The target is a DNA-binding response regulator from Hyphomicrobiales.

Target sequence: MRVLIVDDHPMVIAGCRGMLSGQSDIEVLEARDADAALEAHASAQPDVIVLDINLPGLSGFELLRRMLKRKPDTKAIVFTMNDDPVFAARSIEHGAKGYLAKSEDPAQFVKAVRMVAAGERYLSNQVAQKLAFFDQKHGANPLDGLSGRELEILRLLAEGKGMAEIAHIMRVSYKTVANSCSLLKRKLAARSRADLIRIAVENKLAKELV

Starting minibinder sequence: MKLTKEQKKELETLRQMFKSFLERNGVELPEGVDPEDMTPEEMLEFLKEHGVNASMFEYFYENFMAEVKQ

In silico complex, binder last:
Amino acid sequence: MRVLIVDDHPMVIAGCRGMLSGQSDIEVLEARDADAALEAHASAQPDVIVLDINLPGLSGFELLRRMLKRKPDTKAIVFTMNDDPVFAARSIEHGAKGYLAKSEDPAQFVKAVRMVAAGERYLSNQVAQKLAFFDQKHGANPLDGLSGRELEILRLLAEGKGMAEIAHIMRVSYKTVANSCSLLKRKLAARSRADLIRIAVENKLAKELV
Amino acid sequence: MKLTKEQKKELETLRQMFKSFLERNGVELPEGVDPEDMTPEEMLEFLKEHGVNASMFEYFYENFMAEVKQ
């Protein structure tokens, strides 16, 4: 079985190889950006793709969409820093077969790869419960119209990050962040950056469904 | 120790992971302790001392430290 790891952090790629090293039937491929990932997807035809949504340049959600358009049976696991149900819901909407936070147990990583390769879906129990409650609000979530990049920028704004800092974290130009903020204001009917932050905080608070 | 630009980005990612592990496990840092001032070793030691399952953090930590040693 071939597993493609898509992440721009060498330590994450090496960590994923380490977690899979006991699996003699798994060949690990790697890509550090979206272009390399698209090339490897076409040429090597991996059985499973482990994808970080915070890639430089092209959003991981857009990358997944392009892979699925080319090959509809593409099996992808989103492997990300975020355990927020909004990102999990968005990943499923973009056709991901699994969602795994980088803060989870390494045993869950191998399990997720095996389950998705077998045609099953992988979600942790915590994420699945949060997602079930979150998904009941059809059409009421103001974040439904946002791209993966826009959603991540909004989250970083809500954490109090400035646009220059966001550009650095996401490895995109300041102009890209500024354009995304303008688009966010239009999509969310926000009058200002303060309105964007308020909307983001309200939706994060609305995700506490216990 | 001197870090490359790429290693500085990885350190920031590792710090974000540390914060995520704290939040997930309901662990707070002592008053006056800033994650921005902690070394990767201090982060790992803190997670272990507080009974947090740091196995995945440790995978990334070890690979980061191996890169820095080069």

All structures and outcomes described here are computed predictions that have not been checked by experiment.

The starting design serves as the template until a better mutant replaces it. The first binder edit, p.Glu10Met, removes a helix 1 glutamate that lies against target His9, Pro10 and Met11 and hydrogen-bonds to the Met11 backbone. This is predicted to diminish binding greatly, and the template is unchanged. The mutant cannot be placed reliably on the target. Methionine has similar reach but no carboxylate, so the likely cost is the backbone hydrogen bond.

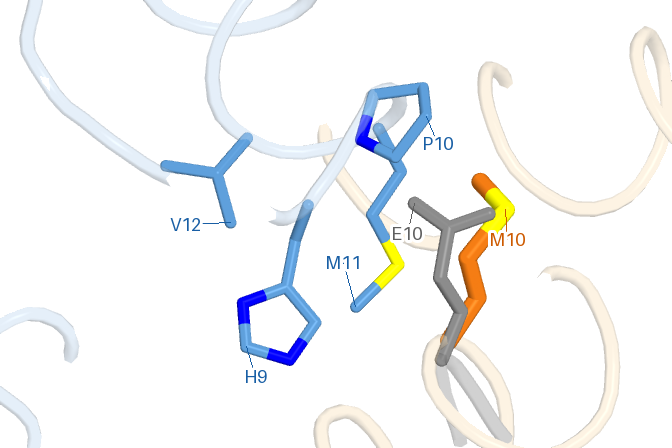
The p.Glu10Met edit laid onto the template's pose, with the old side chain gray, the new one orange, and target His9, Pro10, Met11 and Val12 blue. The close-ups each come from a single predicted structure, whose polar contacts are dashed; the text counts only contacts that most of the models share.

The next mutant pairs p.Phe21Leu with p.Arg24Lys, further along helix 1. Binder Phe21 rests on target Ser103, while Arg24 forms a salt bridge with target Asp83 and a hydrogen bond with target Gln126. The pair is predicted to boost binding, and both edits enter the template. Leu21 still meets Ser103, and Lys24 bonds to and leans on Gln126. The salt bridge disappears, as does the contact of binder Phe60 with target Met19. Smaller side chains may fit this edge more easily, but neither edit can be credited alone.

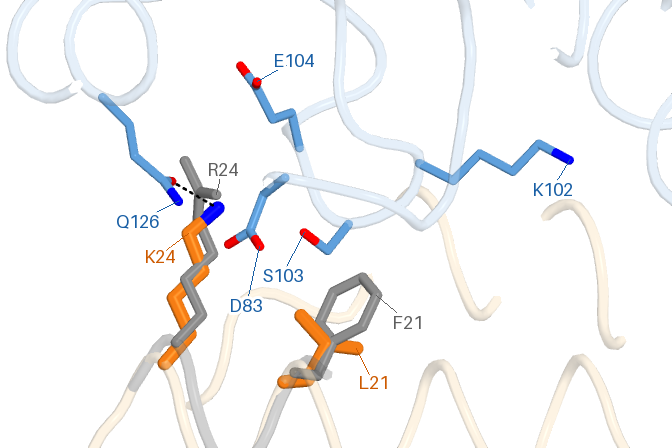
The p.Phe21Leu and p.Arg24Lys edits near target Asp83, Ser103 and Gln126.

With p.Glu10Leu and p.Ser20Asn, the binder changes the glutamate bonded to the target Met11 backbone and a serine that only grazes target Met81 and Ser103. Predicted binding is sharply diminished, so neither edit is kept. No dependable pose emerges. Leucine, like methionine, cannot accept a hydrogen bond through its side chain, which could explain the result without any effect from Asn20.

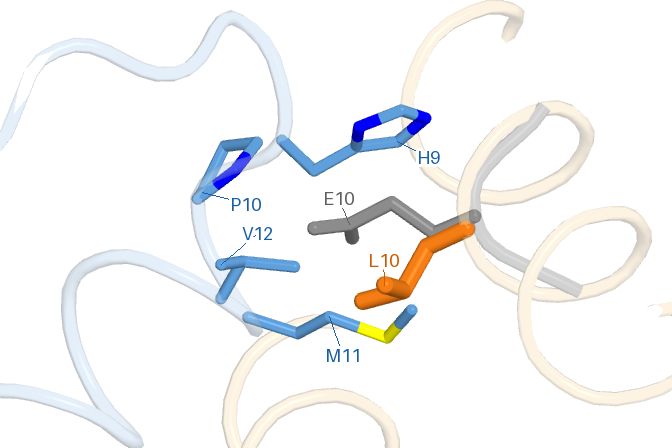
The p.Glu10Leu edit laid onto the template's pose, beside target His9, Pro10 and Met11.

Another helix 1 mutant combines p.Leu14Val and p.Lys24Arg. Binder Leu14 touches target Met11, and Lys24 hydrogen-bonds to target Gln126. Together they are predicted to diminish binding greatly, and the template stands. The mutant's placement is uncertain. Because Arg24 is accommodated in the starting design, suspicion falls mainly on valine, which is shorter than leucine and less suited to a helix.

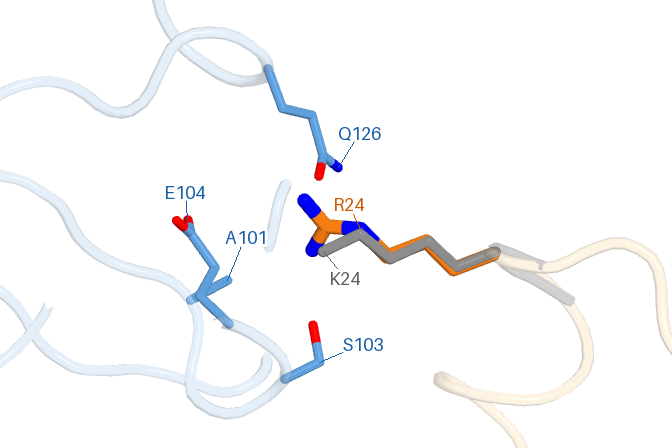
The p.Lys24Arg edit laid onto the template's pose, near target Ser103, Glu104 and Gln126.

The edit p.Lys9Glu reverses the charge of a helix 1 lysine that forms a salt bridge with target Asp8. Binding is predicted to stay about the same, and the edit is not adopted. Binder Glu9 gains a salt bridge with target Arg171 and a hydrogen bond with target His9, but sits near the like charge of Asp8. Binder Thr13 loses its own bond to His9, and Lys24 switches from target Gln126 to Ser103. The gains and losses plausibly cancel.

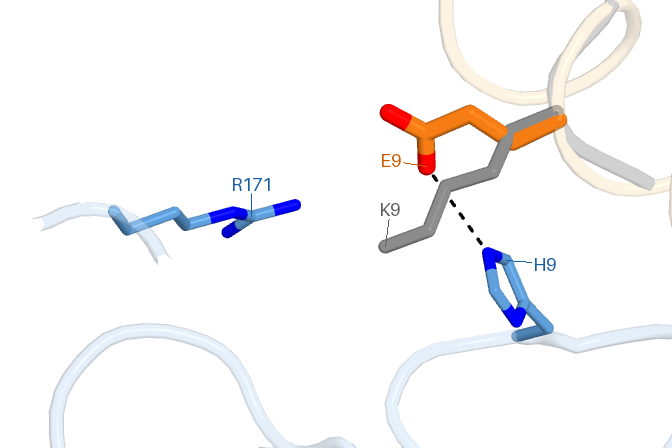
The p.Lys9Glu edit near target His9 and Arg171, with the template laid onto the mutant's pose.

The following mutant carries p.Lys9Arg and p.Phe60Val. Binder Lys9 pairs with target Asp8, while Phe60, on helix 3, nestles among target Met11, Val12, Gly15 and Phe79. These edits are predicted to diminish binding severely and are dropped. There is no trustworthy pose to inspect. Arginine preserves the positive charge, so the likelier cause is that valine cannot fill the hydrophobic space occupied by the ring.

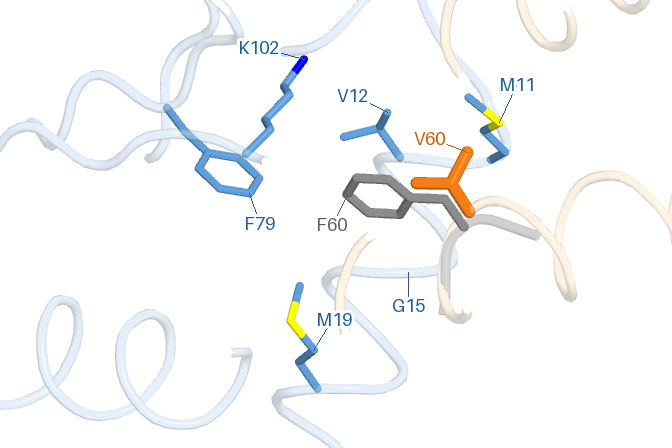
The p.Phe60Val edit laid onto the template's pose, among target Met11, Val12, Gly15 and Phe79.

Next, p.Glu10Asp shortens the side chain lying along target His9, Pro10 and Met11, and p.Glu31Pro alters a binder loop residue with no lasting target contact. The combination is predicted to diminish binding and is not carried forward. Asp10 retains the backbone hydrogen bond and the packing at Met11 but no longer reaches His9 or Pro10. Binder Lys24 also loses its bond to target Gln126. The shorter reach may be responsible, although the loop proline could contribute.

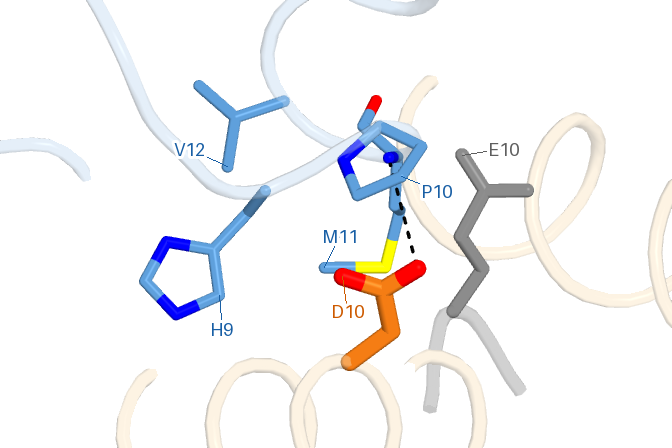
The p.Glu10Asp edit beside target His9, Pro10, Met11 and Val12.

In the mutant with p.Glu6Ile and p.Phe60Ser, both contacting helices change. Binder Glu6 touches target Pro10 and forms a salt bridge with target Arg32, and Phe60 occupies the patch around target Val12 and Phe79. Binding is expected to diminish greatly, leaving the template as it is. The binder finds no well-defined position. A small, polar serine probably leaves the hydrophobic patch uncovered, and removing the charge that pairs with Arg32 may add to the cost.

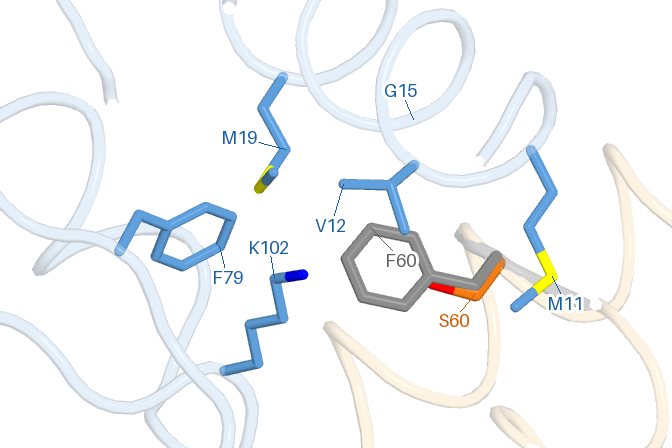
The p.Phe60Ser edit laid onto the template's pose, among target Met11, Val12, Gly15 and Phe79.

The edits p.Glu10His and p.Asn63Asp both border target Met11. Binder Glu10 bonds to its backbone, and Asn63, on helix 3, rests against it and target Ala14. They are predicted to diminish binding by a wide margin, and neither is retained. The new contacts cannot be assigned with confidence. Histidine is probably a poor stand-in for the carboxylate, while Asp63 would bring a charge to a nonpolar surface.

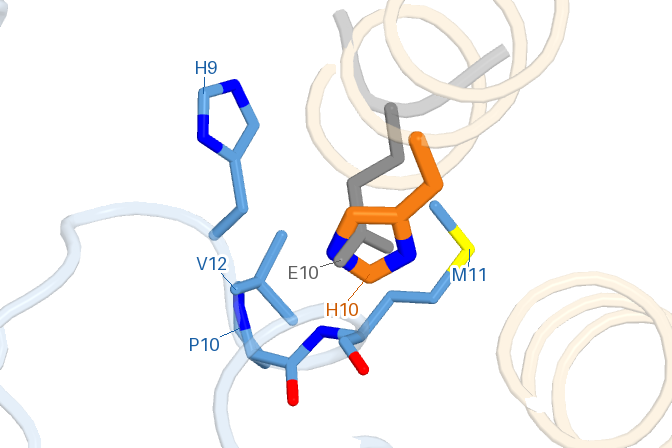
The p.Glu10His edit beside target His9, Pro10, Met11 and Val12.

On its own, p.Phe60Met exchanges the ring that contacts target Met11, Val12, Gly15 and Phe79 for a flexible hydrophobic chain. Predicted binding diminishes, so the template keeps Phe60. Met60 reaches only Met11 and Val12. Binder Met56 picks up contacts with target Val12 and Gly15, but binder Glu6 and Glu10 lose packing around target Pro10. Hydrophobic character alone seems insufficient here, and the ring's size and shape probably matter.

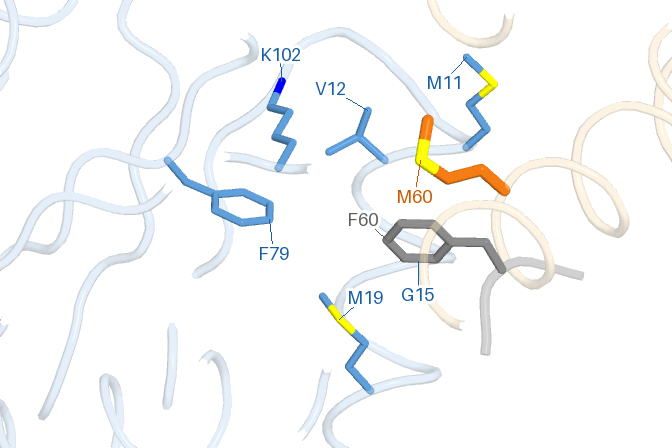
The p.Phe60Met edit among target Met11, Val12, Gly15 and Phe79.

A further mutant joins p.Lys24Met to p.Ser55Asp. Binder Lys24 hydrogen-bonds to target Gln126, and Ser55, on helix 3, sits against target Pro106. The pair is predicted to diminish binding and is set aside. Its pose is unresolved. Methionine cannot make lysine's hydrogen bond, and aspartate would put a charge against a proline ring, so either edit could be responsible.

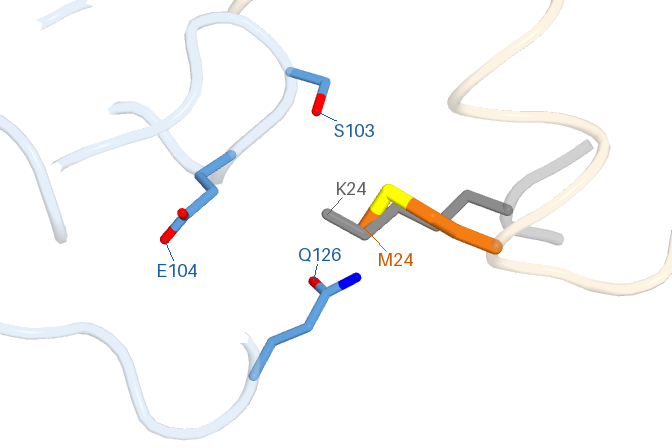
The p.Lys24Met edit near target Ser103, Glu104 and Gln126.

With p.Gln16Glu and p.Phe64Asn, the binder alters a glutamine that just brushes target Met81 and a helix 3 phenylalanine that lies on target Met11. Modelled binding is greatly diminished, and both edits are discarded. No clear binding arrangement is found. Loss of hydrophobic cover over Met11 is a plausible cause, though the added charge at position 16 is not tested separately.

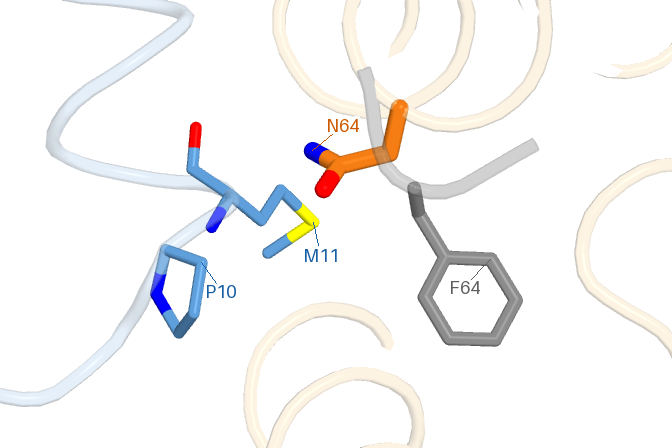
The p.Phe64Asn edit beside target Pro10 and Met11.

The edit p.Asn63Pro puts a proline into helix 3, where the asparagine contacts target Met11 and Ala14. It is predicted to boost binding greatly, and this mutant becomes the template. Pro63 touches the same residues, and binder Lys24 gains a hydrogen bond to target Ser103. The contacts alone do not explain so large an effect. A compact nonpolar ring may suit this surface better than an amide, or proline may hold the backbone in a favorable shape.

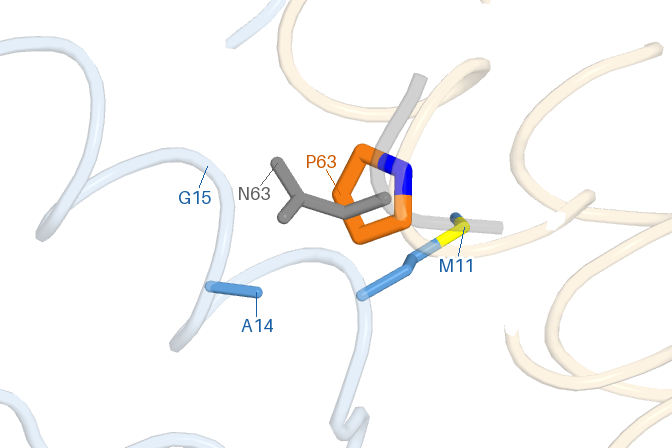
The p.Asn63Pro edit beside target Met11, Ala14 and Gly15.

Nearby, p.Phe64Tyr and p.Glu67Leu change a binder ring that rests on target Met11 and a glutamate that hydrogen-bonds to the Met11 backbone. Predicted binding is essentially unchanged, and the template takes neither edit. Tyr64 still covers Met11, while Leu67 only skims target Pro10. This suggests that either aromatic ring serves at position 64 and that the bond from Glu67 is dispensable.

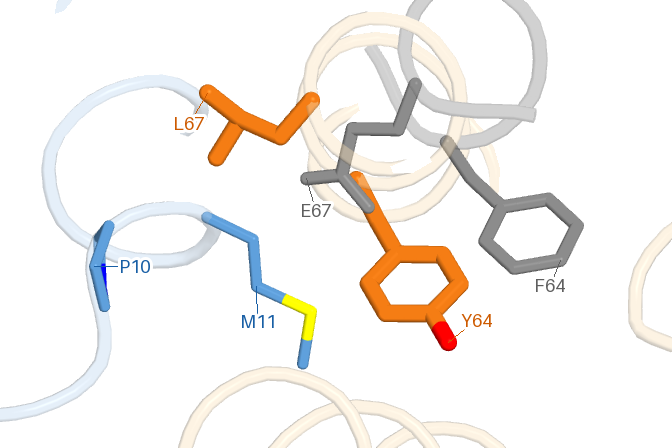
The p.Phe64Tyr and p.Glu67Leu edits beside target Pro10 and Met11.

Two amides arrive with p.Glu10Gln and p.Phe60Asn. Binder Glu10 bonds to the target Met11 backbone, and Phe60 now contacts target Lys102 as well as Met11, Val12, Gly15 and Phe79. The edits are predicted to diminish binding steeply and are not kept. The mutant has no reliable placement. Asparagine probably covers the hydrophobic patch poorly, and neutral glutamine may be a weaker hydrogen-bond acceptor than glutamate, but their effects cannot be separated.

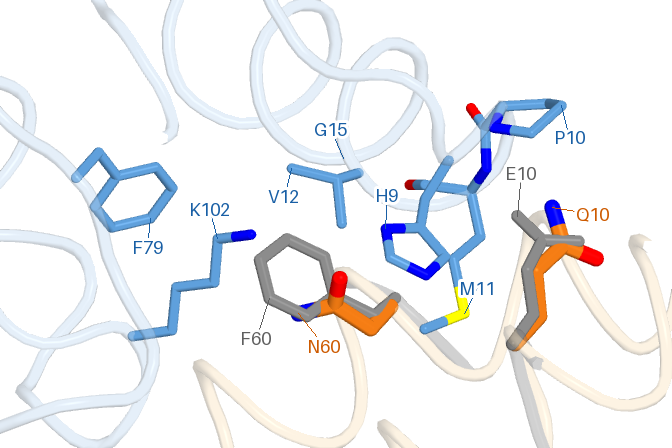
The p.Glu10Gln and p.Phe60Asn edits laid onto the template's pose, near target His9, Met11, Val12 and Phe79.

The next mutant carries p.Pro63Ala and p.Phe64Gln. Both original binder residues touch target Met11, and Pro63 also meets target Ala14. Binding is predicted to diminish greatly, so the template stays. Ala63 and Gln64 keep the same partners, while binder Met56 gains contact with target Lys102 and binder Thr13 loses contact with target Met81. These shifts explain little. The loss of proline's rigidity, of the aromatic surface, or of both may be what counts.

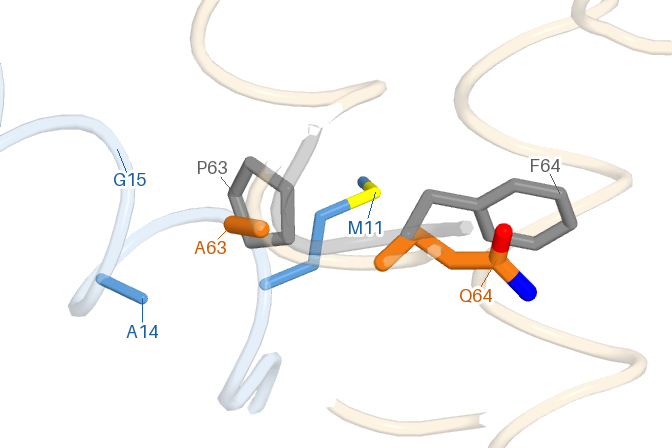
The p.Pro63Ala and p.Phe64Gln edits beside target Met11, Ala14 and Gly15.

Back on helix 1, p.Thr13His comes with p.Met17Leu. Binder Thr13 hydrogen-bonds to target His9 and touches target Met11 and Met81, and binder Met17 also lies on Met81. The pair is predicted to boost binding, and both edits join the template. His13 packs against all three of threonine's partners and hydrogen-bonds to target Lys102, while Leu17 spans target Met81, Lys102 and Ser103. The broader coverage probably helps, although each edit's share is unknown.

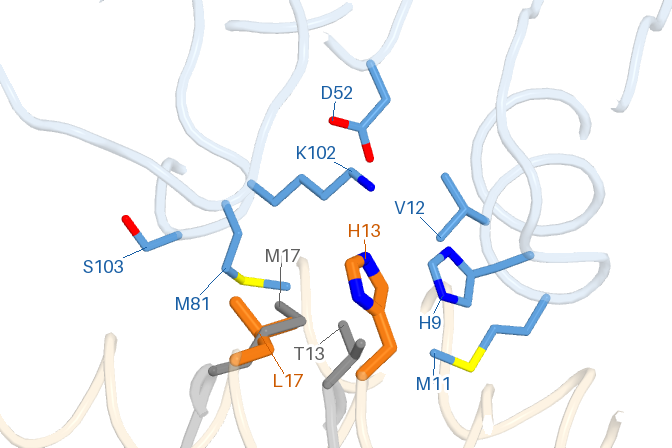
The p.Thr13His and p.Met17Leu edits among target His9, Met11, Met81, Lys102 and Ser103.

On this template, p.Glu10Asp is paired with p.Glu67Met. Binder Glu10 lies along target His9, Pro10 and Met11 with its backbone hydrogen bond, whereas Glu67 now has no persistent target contact. Binding is predicted to hold roughly level, and neither edit is adopted. Asp10 keeps the bond and touches His9 and Met11, and Met67 takes over the contact with Pro10. That preserved coverage may be why aspartate is tolerated in this setting.

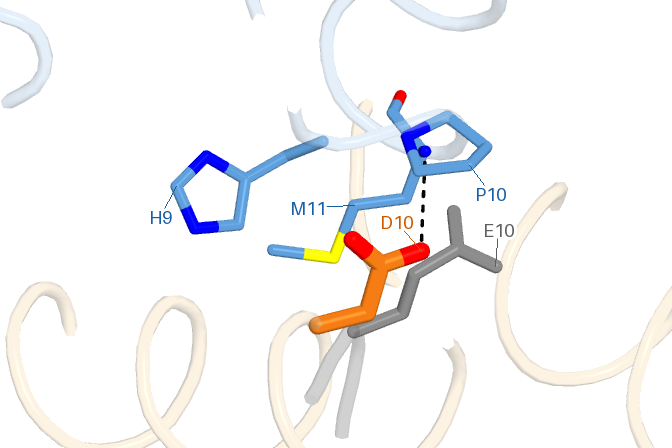
The p.Glu10Asp edit beside target His9, Pro10 and Met11.

The best design overall carries p.Thr13His, p.Met17Leu, p.Phe21Leu, p.Arg24Lys and p.Asn63Pro. Together these are predicted to boost binding greatly over the starting design, and the interface is modelled with confidence.

Final sequence: MKLTKEQKKELEHLRQLFKSLLEKNGVELPEGVDPEDMTPEEMLEFLKEHGVNASMFEYFYEPFMAEVKQ

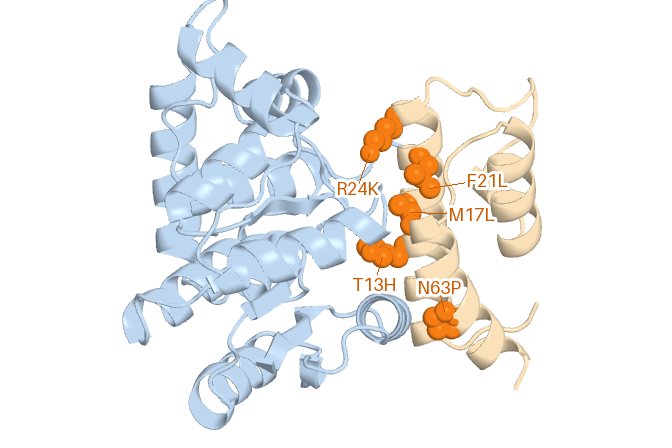
The whole final complex, with the target pale blue, the binder pale orange, and side chains that differ from the start as orange spheres.

The predictions favor a binder that surrounds target Met11 with two helices. On helix 1, they favor a carboxylate at position 10 to bond with the Met11 backbone, with glutamate more dependable than aspartate, and leucine at position 14. Binder His13 and Leu17 are favored as a pair against target Met81 and Lys102, as are Leu21 and Lys24 near target Ser103. On helix 3, the preferred residues are phenylalanine at 60 for the patch around target Val12, Gly15 and Phe79, proline at 63 against target Ala14, and an aromatic ring at 64 over Met11. Binder Met56 and Tyr59 cover target Met19 and Pro106, and binder Asn53 bonds to target Asp105, but alternatives there are untested.

Binder positions 9 and 67 appear to allow some variation. The predictions argue against removing the carboxylate at 10, replacing the ring at 60 with a smaller, flexible or polar side chain, and, on the evidence of paired edits only, putting an amide at 64.